Side chain swaps in a nanobody against a DUF6984 protein

The target was a DUF6984 domain-containing protein from Betaproteobacteria.

Target sequence: MRTLLDDEIPLLRRLLVLGGRQERTDHLLIEPLADGGMGSFRIGEFAAVRKLGYTAAEVHFSDADGILVTAVLNVDTQDQLFEVDVWKVDFSSLQRWPIEGAMASVPSSPLLLRTGSPPSEL

Starting nanobody, numbered sequentially along the chain: QVQLQESGGGLVQAGGSLRLSCAASGSVSSIRAMGWYRQAPGKQRELVAVILGTSIQYADSVKGRFTISRDNAKNTVYLQMDSLRPEDTAVYYCNAEVYTSRFEAYWGQGTQVTVSS

Structure prediction before any mutation:
């Protein structure tokens, strides 16, 4: 368990804004998840049993190797930040965290992530 | 559970074309992405093309030659492969990525594409 690295902050901050969240990032405790180095992490208390409540936001960005990455902010059933899930589409490790302005928001709906949209370029 | 059925593979001469199809069935409402990966003998599985929401990613080695498309009504993804080269020879796997509480990958059984010189 640790605080966020400086390079990790822009992603979480962007997800918080898109998800209408007000939490500060400077003292959050996180734990990286075993996802093959793609960058997923759990947020907050780790000793209690917690359940996913809802997905608050999603962004897309390109890794340093040009490969598409998606990142999702989840909130638990007690309305606490739960995790950031990251999937790089070739399943390789994340090489670079995105900076502000390098992320495209995904339009949200009540069932975020359940509807298909026409493909577009990033 | 999502089931994936590929079709369209086969033997083709270099410079030729093939079109792969992959139909998804089962619990398809949670599918976030569909795409194609390939594995040549003795190599690791590599990305070919994926549609994730409204975004498309191609591997550099296939850009300009391959085109991925999707028919949402049929939950089917297509890969149009033009200007085929011997190095495109591989088993091509369809992938569907489902997200409910985490990303989960579902894979087809694969279809062989062989490009002869």

All structures and binding outcomes here were predicted from a model of the interface, and none was measured.

Trial 1, R32->A + F103->D, was predicted to be very harmful. In the starting nanobody, R32 formed a salt bridge with target E58, and F103 lay against target T70, D85 and W87. The variant could not be placed reliably, so its contacts were unknown. Giving up a charge pair while bringing a carboxylate near target D85 was a plausible cause.

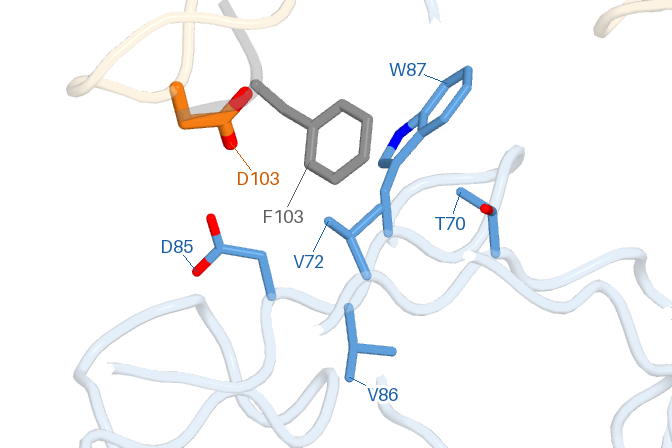
F103->D overlaid on the earlier pose near target T70, D85 and W87, with the old side chain gray, the new one orange and target residues blue. Only one of the repeated predictions is pictured each time, with dashes for its possible hydrogen bonds; only those that persist from model to model count as bonds in the text.

Trial 2 combined I51->F + S55->T + T100->S + F103->L, and predicted binding was much weaker. Binder position 55 traded a hydrogen bond to target H60 for packing against target L68, while leucine at 103 only grazed target D85 and W87. Positions 51 and 100 made little or no contact either way, so suspicion fell on the other swaps.

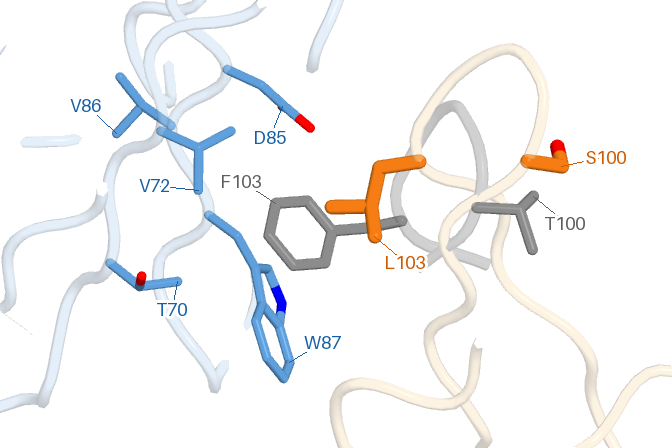
F103->L and T100->S, with target T70, D85 and W87.

In trial 3, R32->T + I51->M + Y99->E + F103->H made the nanobody far less likely to bind, by the model. Its Y99 had rested on target V72 and hydrogen bonded to target N74 and D85. In a shifted pose, the glutamate paired with target R114 and the methionine met target L111. The salt bridge to target E58 was gone and the histidine made only faint contacts, losses that the new interactions apparently could not repay.

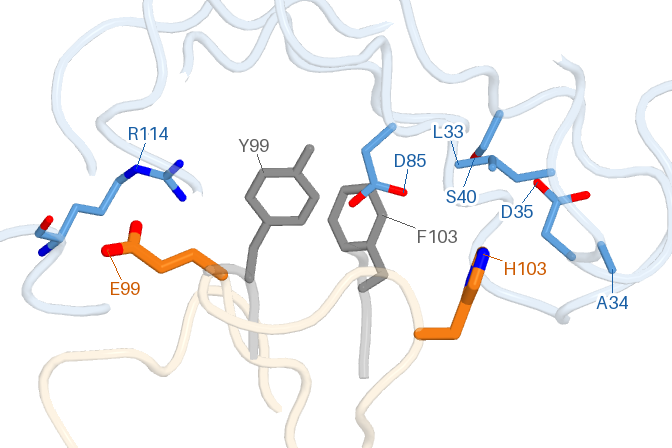
F103->H and Y99->E near target D85 and R114, with the old binder overlaid on the new pose.

Trial 4, L52->R + Q57->H, was computed to be strongly unfavorable. In CDR2, binder L52 had nestled among target H60, L68, T70 and W87, while Q57 lay along target I67, L68 and V89 and hydrogen bonded to the L68 backbone. No trustworthy pose emerged. A long, charged arginine may have suited the leucine's niche poorly, though either swap could have contributed.

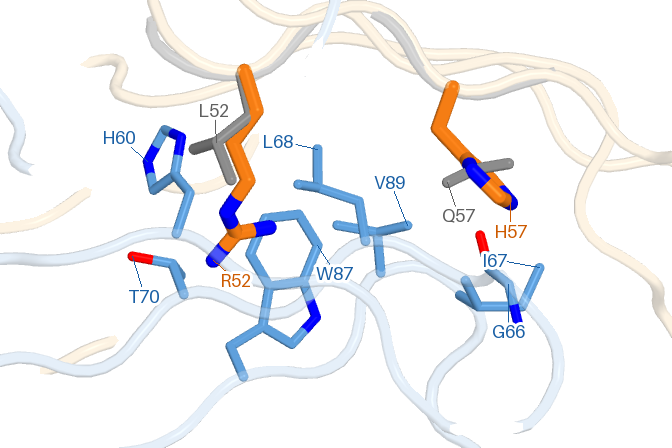
L52->R and Q57->H overlaid on the earlier pose, with target H60, L68, T70 and V89.

Trial 5 introduced E97->F + S101->F and was predicted to be harmless, though no better. Phenylalanine at 97 touched target W87 and F91, as the glutamate had. The ring at 101 firmed up a marginal contact with the target's L52, and binder Y99 gained packing against target N74. These added contacts brought no clear benefit, and the starting design remained the current lead.

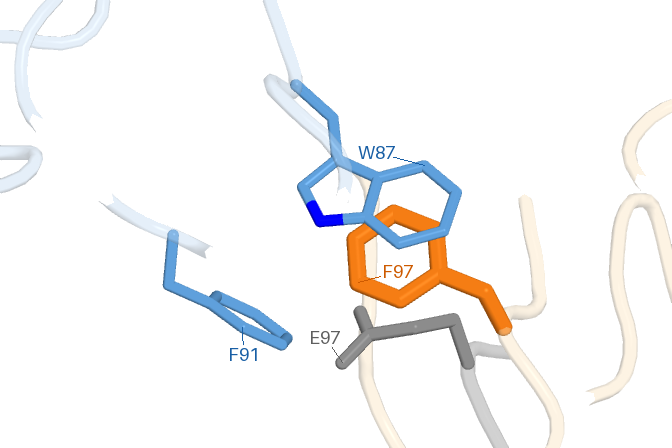
E97->F beside target W87 and F91.

With I51->V + S101->I + R102->N + F103->D in trial 6, predicted binding was far weaker. Aspartate at 103 kept none of the phenylalanine's contacts, the other swapped residues hardly reached the target, and binder L52 slipped off target W87. As in trial 1, an acid seemed a poor substitute for a ring beside target D85 and W87.

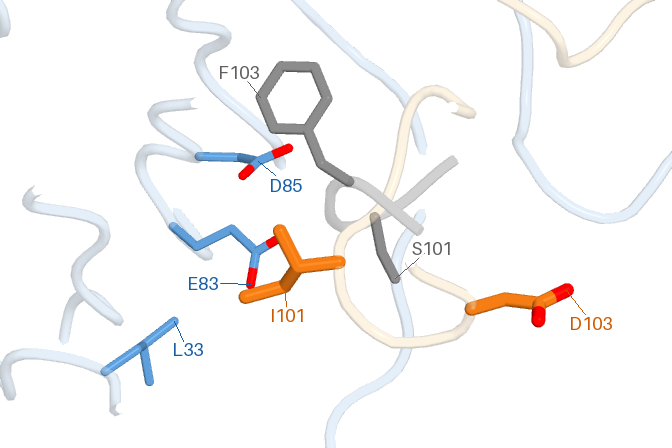
F103->D and S101->I near target E83 and D85, with the old binder overlaid on the new pose.

Trial 7, S29->A + L52->G, left the design much less likely to bind, by the model. Binder S29 had no lasting contact to lose, whereas glycine at 52 removed the side chain that sat among target H60, L68, T70 and W87. That loss was the likelier cause, although there was no dependable pose to confirm it.

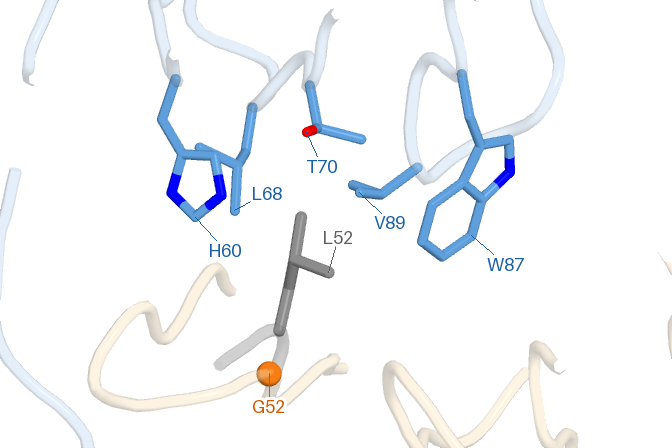
L52->G overlaid on the earlier pose, with target H60, L68, T70 and W87.

Trial 8 paired I56->F + Y99->N and was computed to be about neutral. Binder position 56 stayed out of the interface. Asparagine at 99 gave up the tyrosine's hydrogen bonds to target N74 and D85 and merely brushed target T55, while binder R102 moved near the like charge of target R42. The contacts did not explain why this was tolerated, and the swaps were not kept.

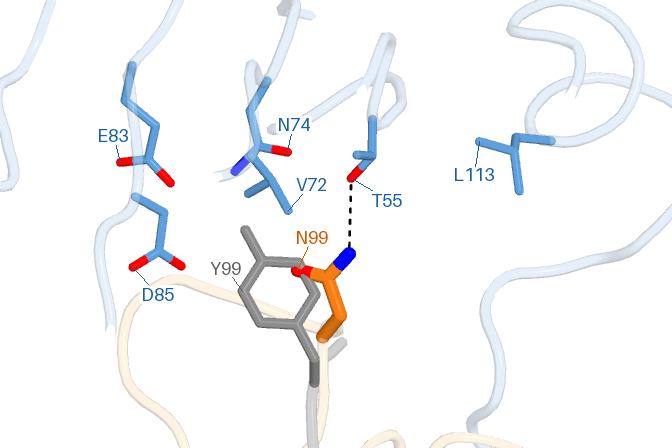
Y99->N, with target T55, V72, N74 and D85.

In trial 9, T54->G + S55->V left predicted binding essentially unchanged. Binder position 54 had no regular partner before or after. Valine at 55 replaced the hydrogen bond to target H60 with packing against target H60 and L68, apparently an even trade. The starting design was still the current lead.

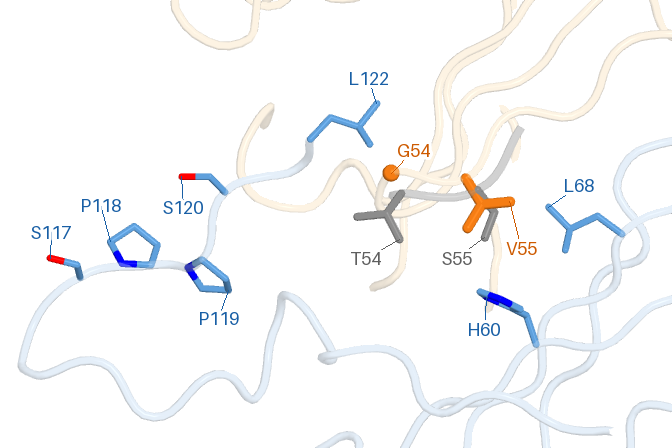
S55->V and T54->G, with target H60, L68 and L122.

Trial 10, A33->T + Y99->G, was predicted to be harmful. Threonine at 33 rested on target W87 as alanine had, but glycine at 99 lost the contacts with target V72, N74 and D85. Since asparagine had shed those at little cost, added loop flexibility or the bulkier residue at 33 may have mattered.

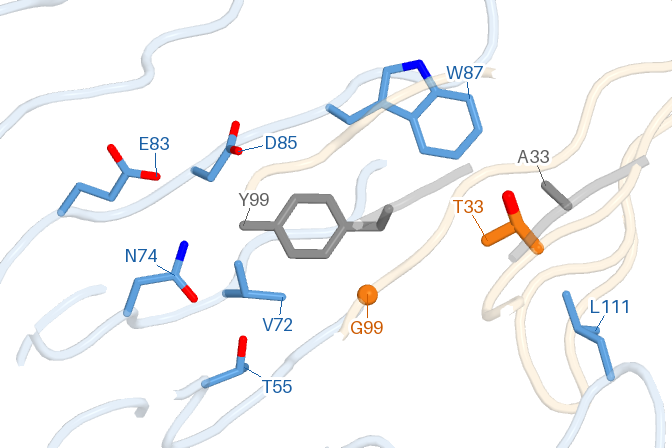
Y99->G and A33->T, with target V72, N74, D85 and W87.

Trial 11, S55->L + R102->G + F103->H + A105->Q, was predicted to be helpful. Leucine at 55 lay against target H60 and L68 in place of the serine's hydrogen bond, and glutamine at 105 packed against target F91, which alanine had scarcely reached. Histidine at 103 kept a ring against target D85 and W87 and added a hydrogen bond to D85. Where binder R102 had only skimmed target D85, the glycine backbone hydrogen bonded to target E83, as did binder S101.

The pose shifted too, leaving binder R32 paired with both E58 and D85 of the target, and binder Y99 hydrogen bonded to E58. The loops seemed better matched to these acidic strands, though no single swap could be credited. This variant became the current lead.

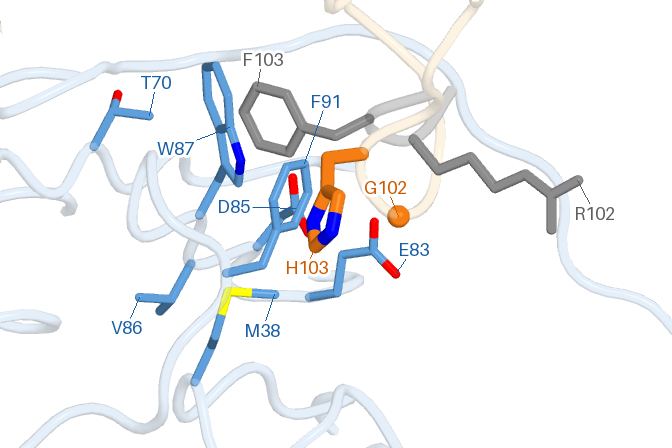
F103->H and R102->G, with target E83, D85 and W87.

Trial 12 applied R32->I + Y99->A to the current lead, and predicted binding was weaker. Isoleucine found target L111 but could not replace the salt bridges to target E58 and D85, and alanine lost the tyrosine's hydrogen bond to E58. Binder S101 and G102 also let go of target E83, which suggested that these polar contacts depended on a shared pose.

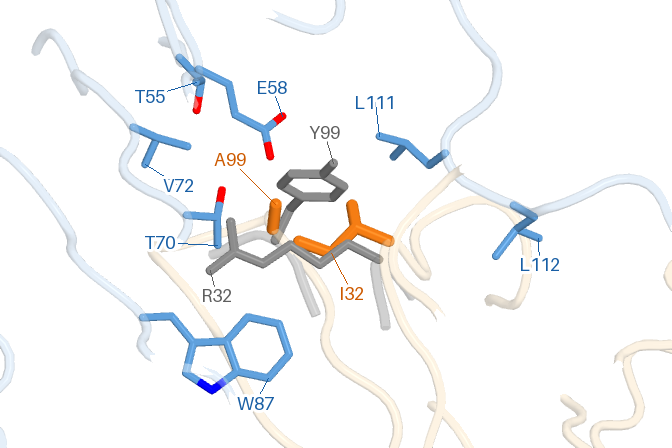
R32->I and Y99->A, with target T55, E58 and L111.

In trial 13, L55->V + G102->K was computed to be unfavorable. The shorter valine reached target L68 but no longer H60. Lysine at 102 found no steady partner despite the nearby acids, and the backbone hydrogen bond to target E83 vanished. Binder R32, Y99 and S101 also lost their bonds to target D85, E58 and E83, respectively. Glycine may have allowed a loop shape that lysine disfavored.

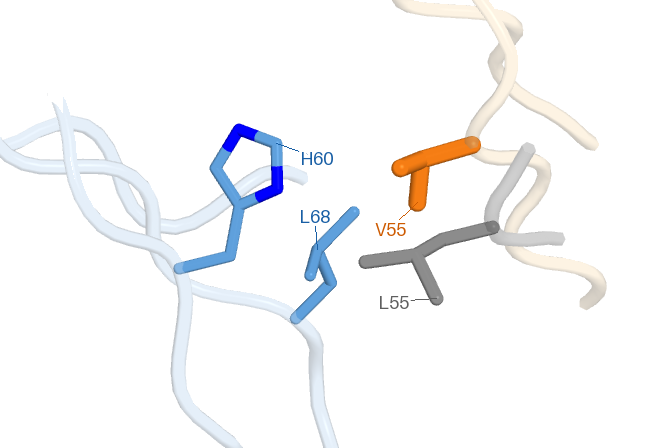
L55->V beside target H60 and L68.

Trial 14, L52->R + S101->I, made binding far less likely, by the model. Binder position 52 left target T70 to form a salt bridge with target E58, but binder R32 lost its own bridge to that acid, as though the arginines competed. Isoleucine at 101 met target F82, and the hydrogen bonds from binder positions 101 and 102 to target E83 disappeared.

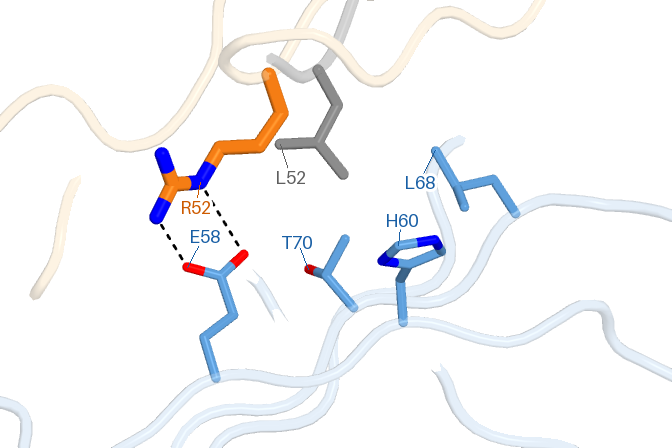
L52->R, with target E58, H60, L68 and T70.

With S29->R + E97->V in trial 15, predicted binding was stronger. Binder E97 had touched target W87 while holding its negative charge close to target D85. Valine kept the packing without the repulsion, and binder R32 gained contacts with target V72 and W87 and a hydrogen bond to the T70 backbone. The arginine at 29 had no stable partner, so removing the acid was the more direct explanation, although both swaps made the nanobody more positive. Both were carried into the current lead.

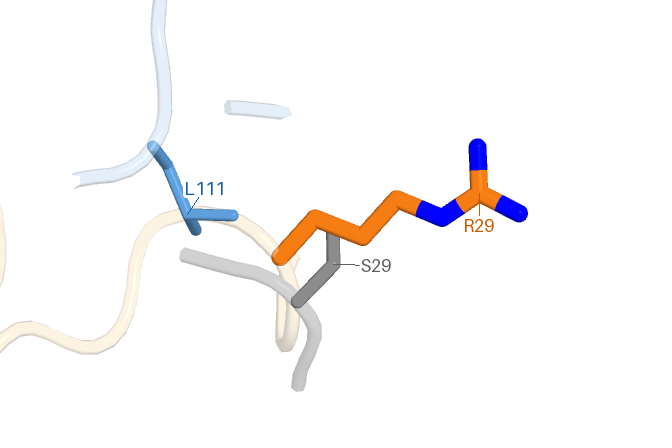
S29->R, with target L111.

Trial 16, R32->K + H103->F, was computed to be highly unfavorable. Lysine kept the salt bridge to target E58 but lacked the arginine's bridge to target D85 and its hydrogen bonds to T70. Phenylalanine lay against target T70, D85, V86 and W87 without the histidine's hydrogen bonds to D85, and binder Y99 moved from target E58 to N74. Preserving a charge and a ring was apparently insufficient once target D85 lost these polar partners.

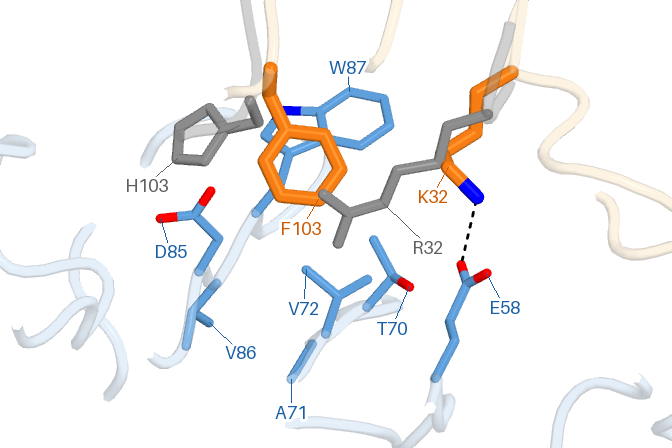
H103->F and R32->K, with target E58, T70, D85 and W87.

In trial 17, N95->L + T100->S was computed to be favorable. Asparagine at 95 had only brushed target F91, whereas leucine packed against its ring. Serine at 100 kept the threonine's backbone hydrogen bond to target N74. The added hydrophobic contact plausibly outweighed the loss of binder Y99's packing with target P110 and binder S101's hydrogen bond to target R42, although neither swap was tested alone. The pair joined the current lead.

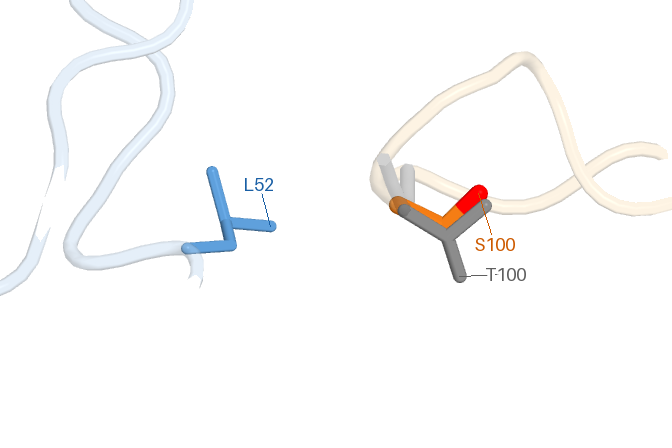
T100->S, with the target's L52.

Trial 18, A33->Q + Y99->F, was predicted to be severely harmful. Glutamine hydrogen bonded to target W87, where alanine had simply packed. Phenylalanine still touched target V72 but, lacking a hydroxyl, lost the hydrogen bonds to target E58 and S109. As the pose moved, binder R32 lost its interactions with target T70, V72 and D85. Either crowding at 33 or the missing hydroxyl could have unsettled that network.

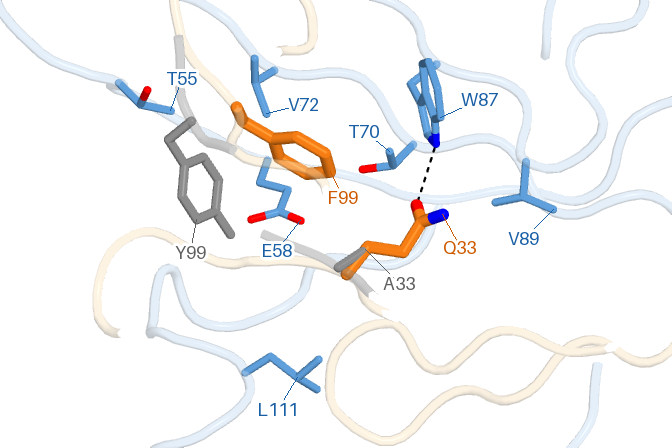
Y99->F and A33->Q, with target E58, T70, V72 and W87.

The best design overall came from trial 17 and carried S29->R + S55->L + N95->L + E97->V + T100->S + R102->G + F103->H + A105->Q. Its predicted binding was far stronger than that of the start, and its interface was modeled with confidence.

Final sequence: QVQLQESGGGLVQAGGSLRLSCAASGSVRSIRAMGWYRQAPGKQRELVAVILGTLIQYADSVKGRFTISRDNAKNTVYLQMDSLRPEDTAVYYCLAVVYSSGHEQYWGQGTQVTVSS

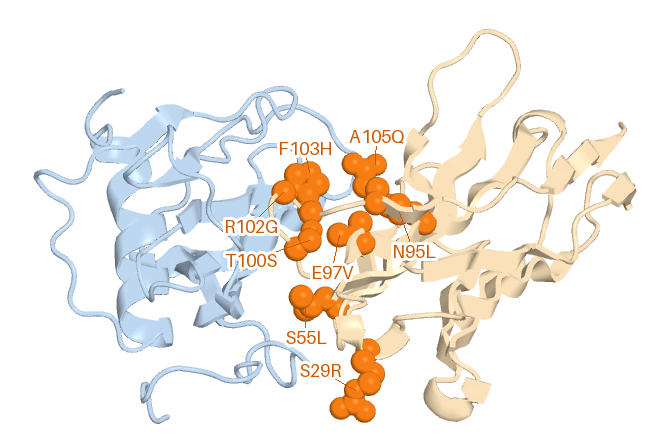
The whole final complex, with the target pale blue, the binder pale orange and side chains that differ from the start as orange spheres.

The predictions favored a binder that supplied polar partners to the target's acids E58, E83 and D85. Arginine at 32 bridged target E58 and D85, tyrosine at 99 bonded to E58, and histidine at 103 bonded to D85 while leaning on target W87. Small residues at 100 to 102 offered hydrogen bonds to target N74 and E83.

They also favored covering the target's hydrophobic residues. Alanine at 33 and valine at 97 met target W87, while leucine at 95 and glutamine at 105 joined framework Y37 and W107 around target F91. In CDR2, leucine at 52 covered target T70 and V106, leucine at 55 covered target H60 and L68, and binder V50 and Q57 met target V89, with Q57 also holding the target's L68 backbone.

The predictions argued against an acid near target D85, arginine or glycine at binder position 52, and replacing binder R32, even with lysine. Variants that enlarged position 33 also fared poorly, as did those that changed 99, 101, 102 or 103 once the polar network had formed. Because swaps always came in groups, each of these single-position preferences remained an inference.